Mutations in a minibinder against a Fido domain protein

The target is a Fido domain-containing protein from Aurantimonadaceae, possibly one domain of a longer chain. The binder is an 85-residue helical minibinder.

Target sequence: MGSRLVPLDKWVVLALHADQLAHFGGAPGLRDEGLLASAVARVGNRLLDGGRAVSLSELAASLAFGIIRNHAFIDGNKRTSLAAALVFLEANGKALRSCDDDLLRTWLDLAAGDLSEQDLARWLEPRLAPLDGRGDDAGD

Starting binder sequence: SLEEKLEKMSESEAFMVYYTYKIVEESGNEELKEDVKEAFSEQLDLDPDDFEELIELLEKKIEETESGKEAKEAIDYFIDKYKNQ

Predicted complex (target, then binder):
Amino acid sequence: MGSRLVPLDKWVVLALHADQLAHFGGAPGLRDEGLLASAVARVGNRLLDGGRAVSLSELAASLAFGIIRNHAFIDGNKRTSLAAALVFLEANGKALRSCDDDLLRTWLDLAAGDLSEQDLARWLEPRLAPLDGRGDDAGD
Amino acid sequence: SLEEKLEKMSESEAFMVYYTYKIVEESGNEELKEDVKEAFSEQLDLDPDDFEELIELLEKKIEETESGKEAKEAIDYFIDKYKNQ
């Protein structure tokens, strides 16, 4: 079996949320566990579809959108959505190239409902680069 | 009682309470750790003085299920990786 996409486990998303609280504060807790499970399942379901390969950008956008829209946490949904998208991309070999201002604006627009899931996928796609580990990328 | 509260907690709620507290504890931010303890105690209608005992019971509950064991492994891996930045 060759390379396969690596989805984030909902437990990792919970840990990312806890990490956001540890750095930035805010109220802990879930509003509803089903909302979290549903948000994470978006990625897993698409990986199990068996059709044409869904792009990493589409998967990352689906995850980020699901966390924001479902609003599963009492606090920190935006930050958790961003962290989850970044970790998902890195787990699958990609780094997101963006300045901090554009990244923040994009996630604010997503949270406000001013950016669709498809718009986010299109925004991500040209900004993905191979994760430049030590010697993984020949860097020609 | 603690046992009654534990029985009413869903698996996700148990994991959230346990791992949020542990990750904040690992951070070394004692003020935030106390804030999290107070917030969860209020949410669970629990005497804060019983919170540490609840954490011990939650650990046992998590270890009793296969999904809890898998979650612990995934979260431990994430914590180790995140610290390496």

The site comprises a target helix bearing W11, L14, A15, A18 and A22, the following loop with P28, G29 and L30, and nearby E33. Binder helices 2 and 5 lie against the target helix, while helix 3 reaches the loop. All complexes here are modeled and all binding outcomes predicted, not measured. Each candidate is compared with the template, the best design so far.

1. M16D replaces a helix 2 methionine that rests against target L14, G29, L30 and F73. It is predicted to improve binding and becomes the template. The aspartate keeps L14 and L30 and hydrogen-bonds to the L30 backbone, which probably outweighs the lost nonpolar contact.

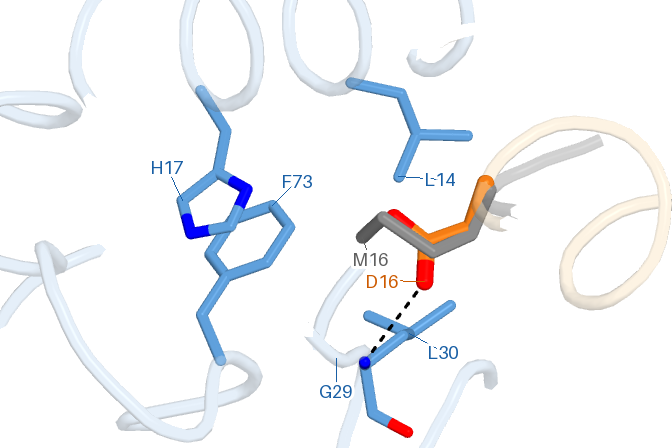
M16D beside target L14, G29, L30 and F73, with the old side chain gray, the new one orange and target residues blue. Throughout, dashed lines are the polar contacts of just the one model drawn; the text counts only contacts that most of the models share.

2. E11R/Y19W alters helix 2, where the glutamate contacts target W11 and the tyrosine grazes target A18. The candidate ranks lower and is dropped. The arginine only brushes W11 and the tryptophan gains no hold on A18, so the added bulk apparently buys little.

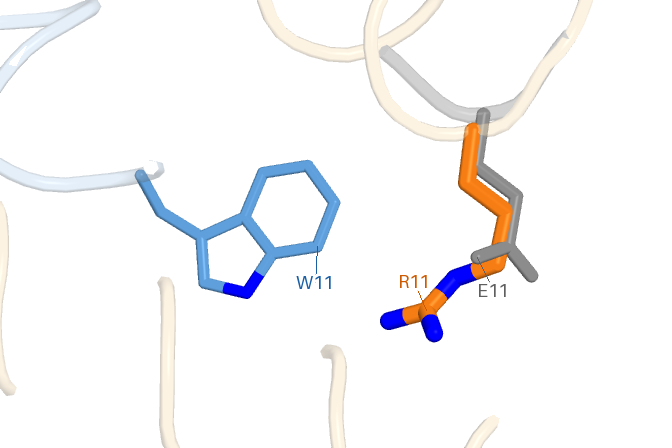
E11R beside target W11.

3. S12K/Y82M changes a helix 2 serine hydrogen-bonded to target K10 and E33, and a helix 5 tyrosine without steady target contact. Predicted binding is severely impaired, and the pair is discarded. The model cannot place the binder reliably; a lysine may be crowded or repelled beside target K10, but neither mutation is isolated.

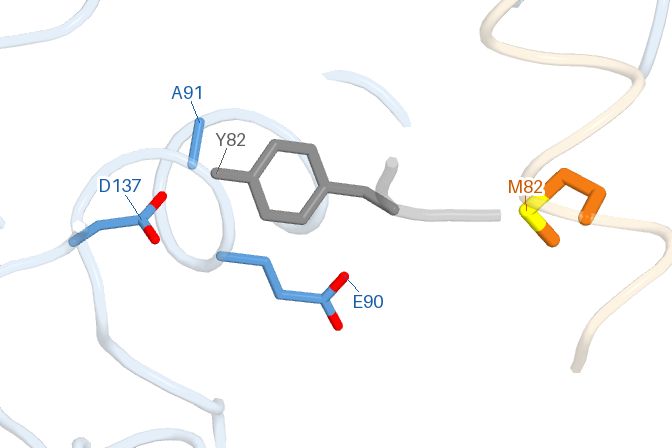
Y82M with target E90, A91 and D137.

4. F40I/F78I replaces phenylalanines lying against target P28 and G29 (binder position 40) and target L8, V12, V87 and A91 (position 78). By the model, this candidate is less likely to bind, so the template stays. Both isoleucines largely lose contact, the binder repositions, and its D16 loses the bond to target L30. Shorter, branched side chains probably cannot reach what the rings covered.

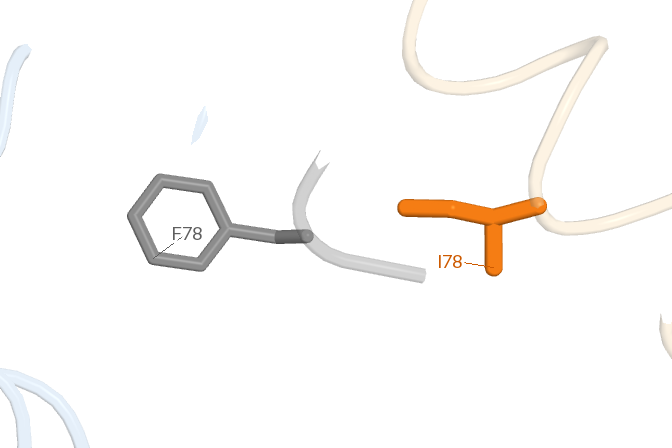
F78I, with no target residue near enough to draw.

5. D35Q/A39D lies in helix 3, where the aspartate has no lasting target contact and the alanine touches target P28. The candidate ranks higher, and both mutations are carried forward. Binder Q35 remains off the target and D39 still touches P28, so the contacts do not explain the gain.

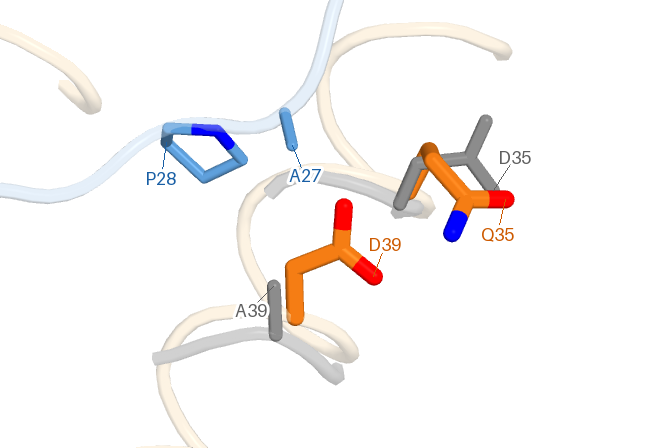
D35Q/A39D near target A27 and P28.

6. S12V/I23L replaces the serine bonded to target K10 and E33, and a helix 2 isoleucine against target A15 and A18. Predicted binding improves, making this the template. The valine nestles against target K10, W11 and E33, and the leucine meets target A18 and D19. Nonpolar contact with W11 may be worth more than the serine's exposed hydrogen bonds.

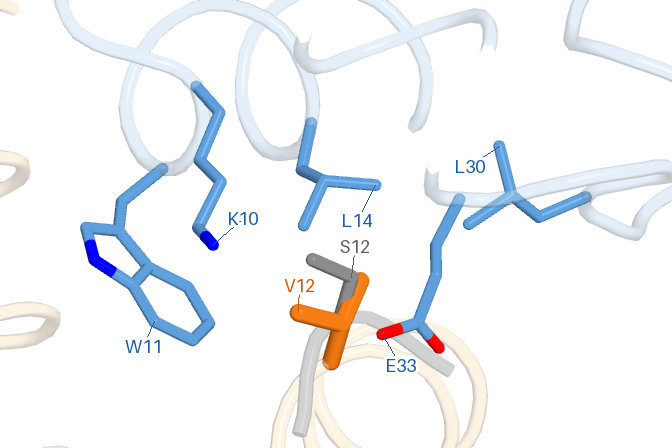
S12V among target K10, W11, L14, L30 and E33.

7. S10A/L32W changes a loop serine hydrogen-bonded to target E33 and a helix 3 leucine against target L21, A22 and G25. The candidate ranks far lower and is set aside. Alanine cannot make the bond, and the tryptophan lies over target G25 and G26, away from L21 and A22. Either loss could be responsible.

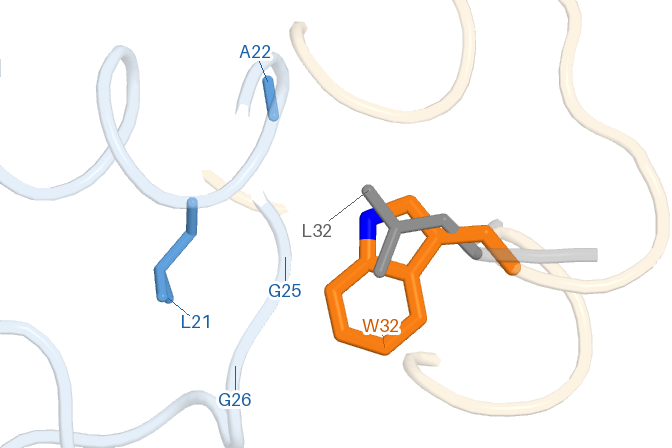
L32W with target L21, A22, G25 and G26.

8. I75R/Y82L alters helix 5, where the isoleucine covers target W11 and A15 and the tyrosine now touches target L16 and V87. The pair is predicted to impair binding and is not kept. The arginine merely skims A15, the leucine brushes target D19 and H23, and binder F78 leaves target V12. A charged side chain probably suits the nonpolar W11 patch poorly.

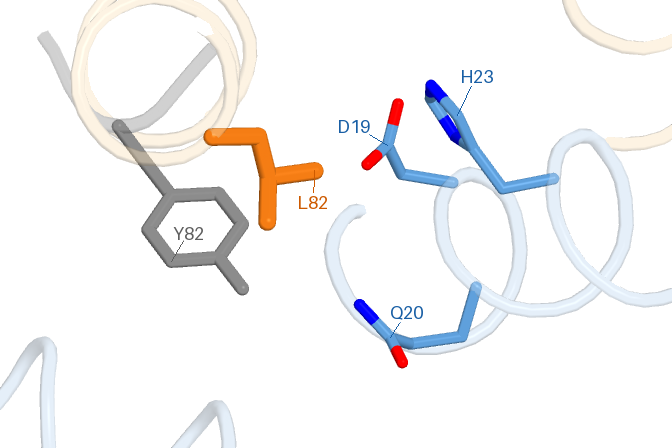
Y82L near target D19, Q20 and H23.

9. V12S/I75L replaces the valine against target K10, W11 and E33 and the isoleucine against target W11 and A15. The model finds binding less likely, and the template stands. The serine regains its bonds to K10 and E33, but both positions lose W11, suggesting that covering this ring matters more.

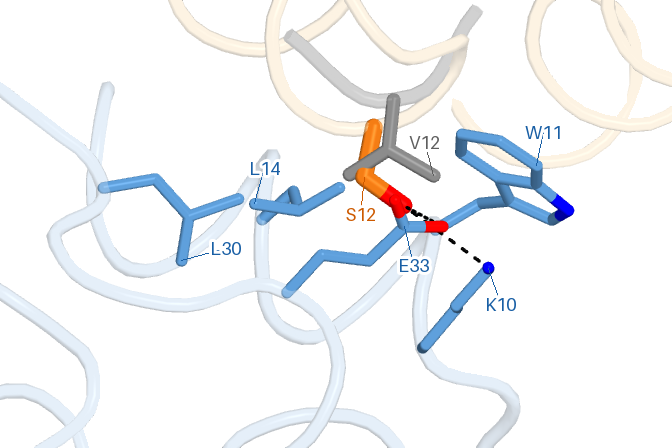
V12S with target K10, W11 and E33.

10. E13R/V36Y changes a helix 2 glutamate that grazes target E33 and a helix 3 valine touching target P28. The rank is essentially unchanged, and neither is adopted. The arginine hydrogen-bonds to the target backbone at L30, and the tyrosine at L21 and G26. These gains may be offset as binder F40 loses target G29 and binder I75 loses target W11.

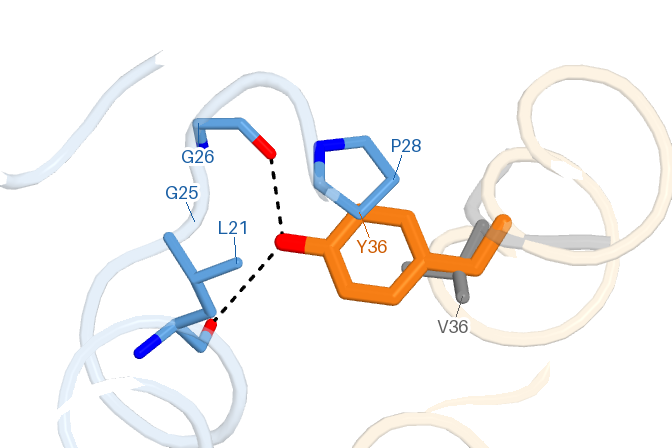
V36Y with target L21, G25, G26 and P28.

11. L23I reverts the leucine lying against target A18 and D19. Predicted binding stays about level, so leucine remains. The isoleucine meets target A15 and A18 instead. Either side chain seems adequate, which points to S12V as the source of candidate 6's gain.

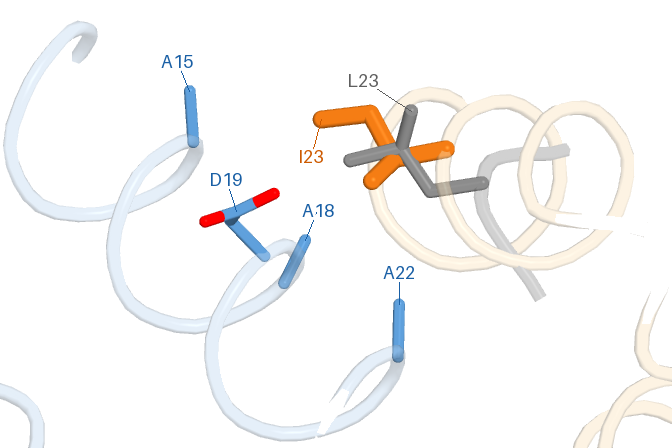
L23I with target A15, A18, D19 and A22.

12. I79V/Y82D replaces helix 5 residues touching target A15 (the isoleucine) and target L16 and V87 (the tyrosine). The candidate ranks about the same, leaving the template in place. The valine loses steady contact and the aspartate sits near the like charge of target E90, so these positions apparently contribute little in this template.

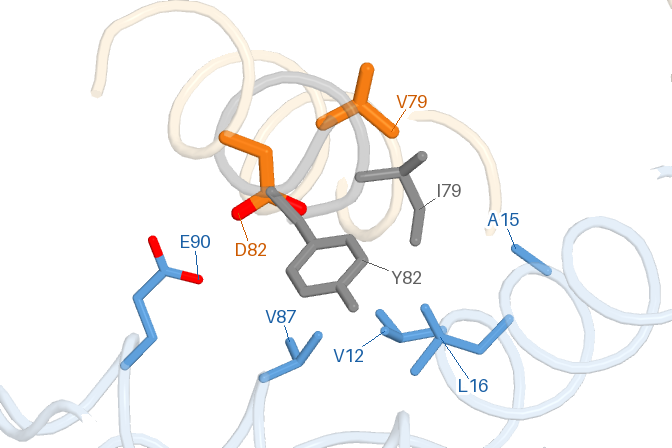
I79V/Y82D with target A15, L16, V87 and E90.

13. F40L replaces the ring lying over target P28 and G29. It is predicted to impair binding sharply and is dropped. The leucine retains P28 but not G29. A flat aromatic face probably fits this proline and glycine surface better than a branched chain does.

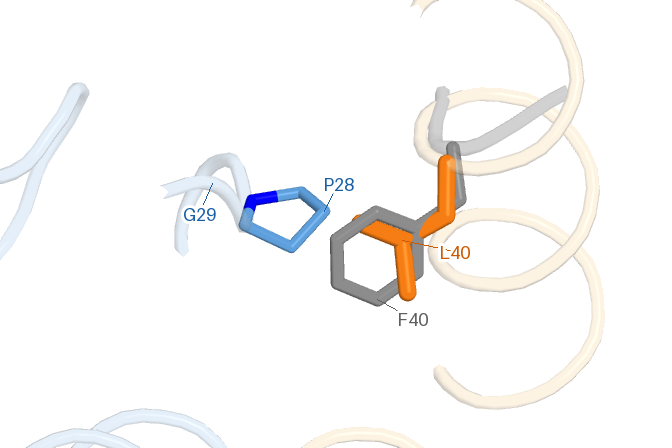
F40L over target P28 and G29.

14. T20F/A74K enlarges two residues in light contact: a helix 2 threonine near target A18, L21 and P28, and a helix 5 alanine near target D9 and V12. The candidate is far less likely to bind, by the model, and is discarded. No reliable binding arrangement emerges, perhaps because one or both positions lack room.

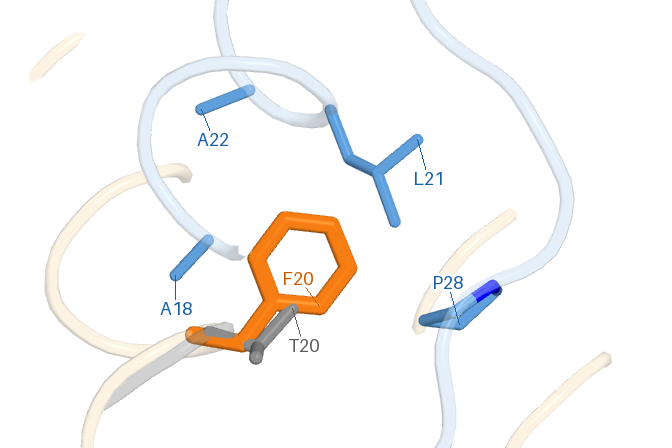
T20F with target A18, L21, A22 and P28.

15. L32G/Q43K changes the leucine against target L21, A22 and G25, and a helix 3 glutamine hydrogen-bonded to the target P28 backbone. It ranks much lower, and the template is retained. The glycine makes no steady contact and may destabilize its helix, while the lysine bonds to the target L30 backbone instead. Their effects cannot be separated.

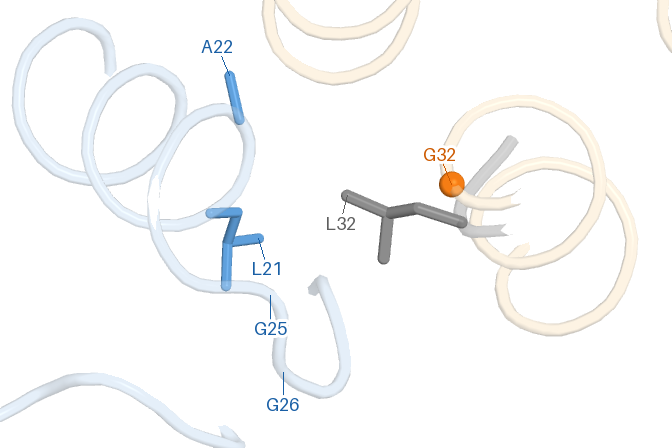
L32G with target L21, A22, G25 and G26.

16. F40D/K81P replaces the ring over target P28 and G29 and a helix 5 lysine with no persistent target contact. Predicted binding falls steeply, and neither is kept. The model finds no dependable placement. Losing the ring is probably costly, as in candidate 13, and proline may also disrupt helix 5.

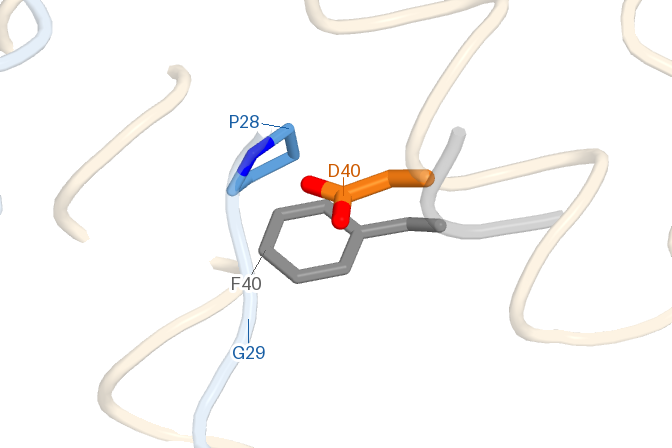
F40D with target P28 and G29.

17. E11W/V12H changes a glutamate now grazing target W11 and the valine against target K10, W11 and E33. The candidate ranks far lower and is dropped. Both new rings contact target W11, and the histidine also reaches target L14 and hydrogen-bonds to E33. These contacts do not explain the loss, though crowding is possible.

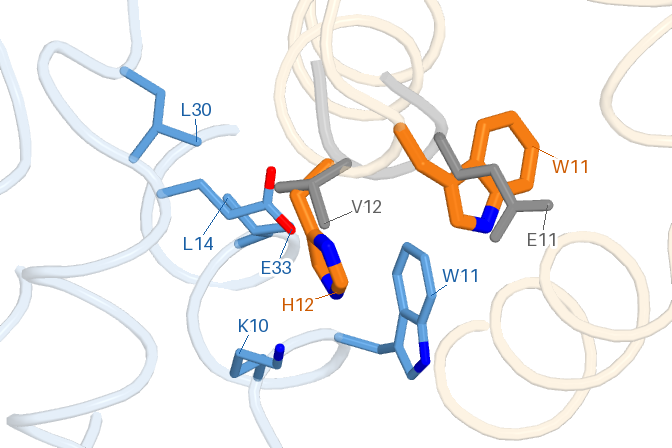
E11W/V12H with target K10, W11, L14 and E33.

18. F15W/L32N replaces a helix 2 phenylalanine against target W11 and the leucine against target L21, A22 and G25. The pair is predicted to improve binding and is adopted. The tryptophan spans target W11 and L14, and the asparagine hydrogen-bonds to the target L21 backbone. Broader nonpolar cover and the new bond could each help, although binder F40 no longer touches target G29.

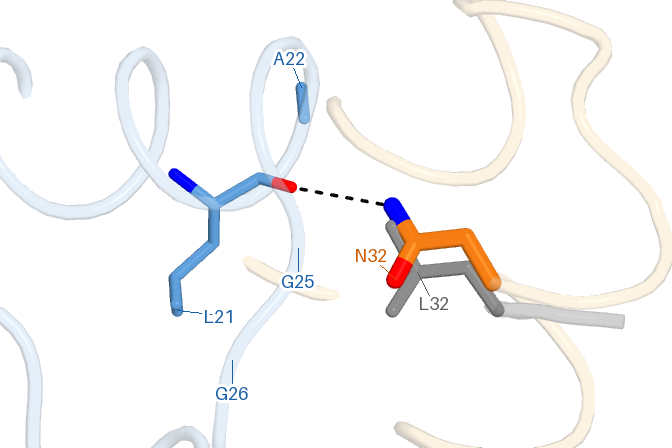
L32N with target L21, A22, G25 and G26.

Candidate 18 is the best design overall. It carries S12V/F15W/M16D/I23L/L32N/D35Q/A39D, ranks far higher than the start, and has a confidently modeled interface.

Final binder sequence: SLEEKLEKMSEVEAWDVYYTYKLVEESGNEENKEQVKEDFSEQLDLDPDDFEELIELLEKKIEETESGKEAKEAIDYFIDKYKNQ

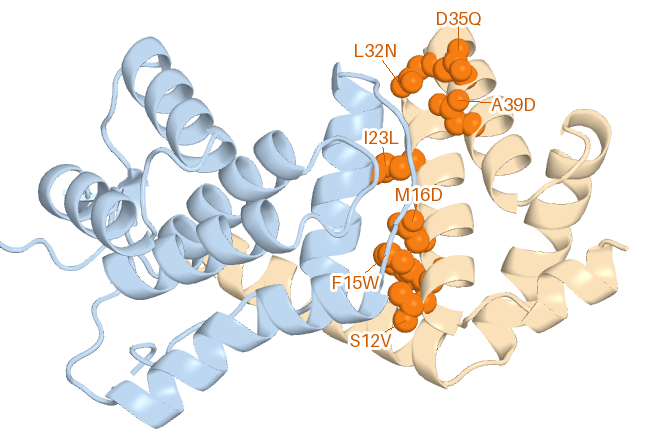
The final complex, with the target pale blue, the binder pale orange and side chains that differ from the start as orange spheres.

For this target, the predictions favor nonpolar cover around target W11 and L14, supplied by a compact valine at binder position 12, a large aromatic at 15 and isoleucine at 75. Leucine or isoleucine serves at 23, against target A18. Binder F40 over target P28 is the clearest requirement, and binder F78 covers a nonpolar patch around target V12 and V87.

Polar residues appear to suit the target's loop and its edges. Aspartate is favored over methionine at binder position 16, although its bond to target L30 is not evident in the final model. Binder N32 and Q43 bond to the target backbone at L21 and P28, and binder S10 to target E33.

The predictions argue against replacing F40 in the binder. More tentatively, since these mutations came in pairs, they disfavor bulk at binder positions 12, 20 and 74, charge at 75, a smaller residue at 78, glycine or tryptophan at 32, and proline in helix 5. Extra hydrogen bonds or contacts alone do not ensure better predicted binding.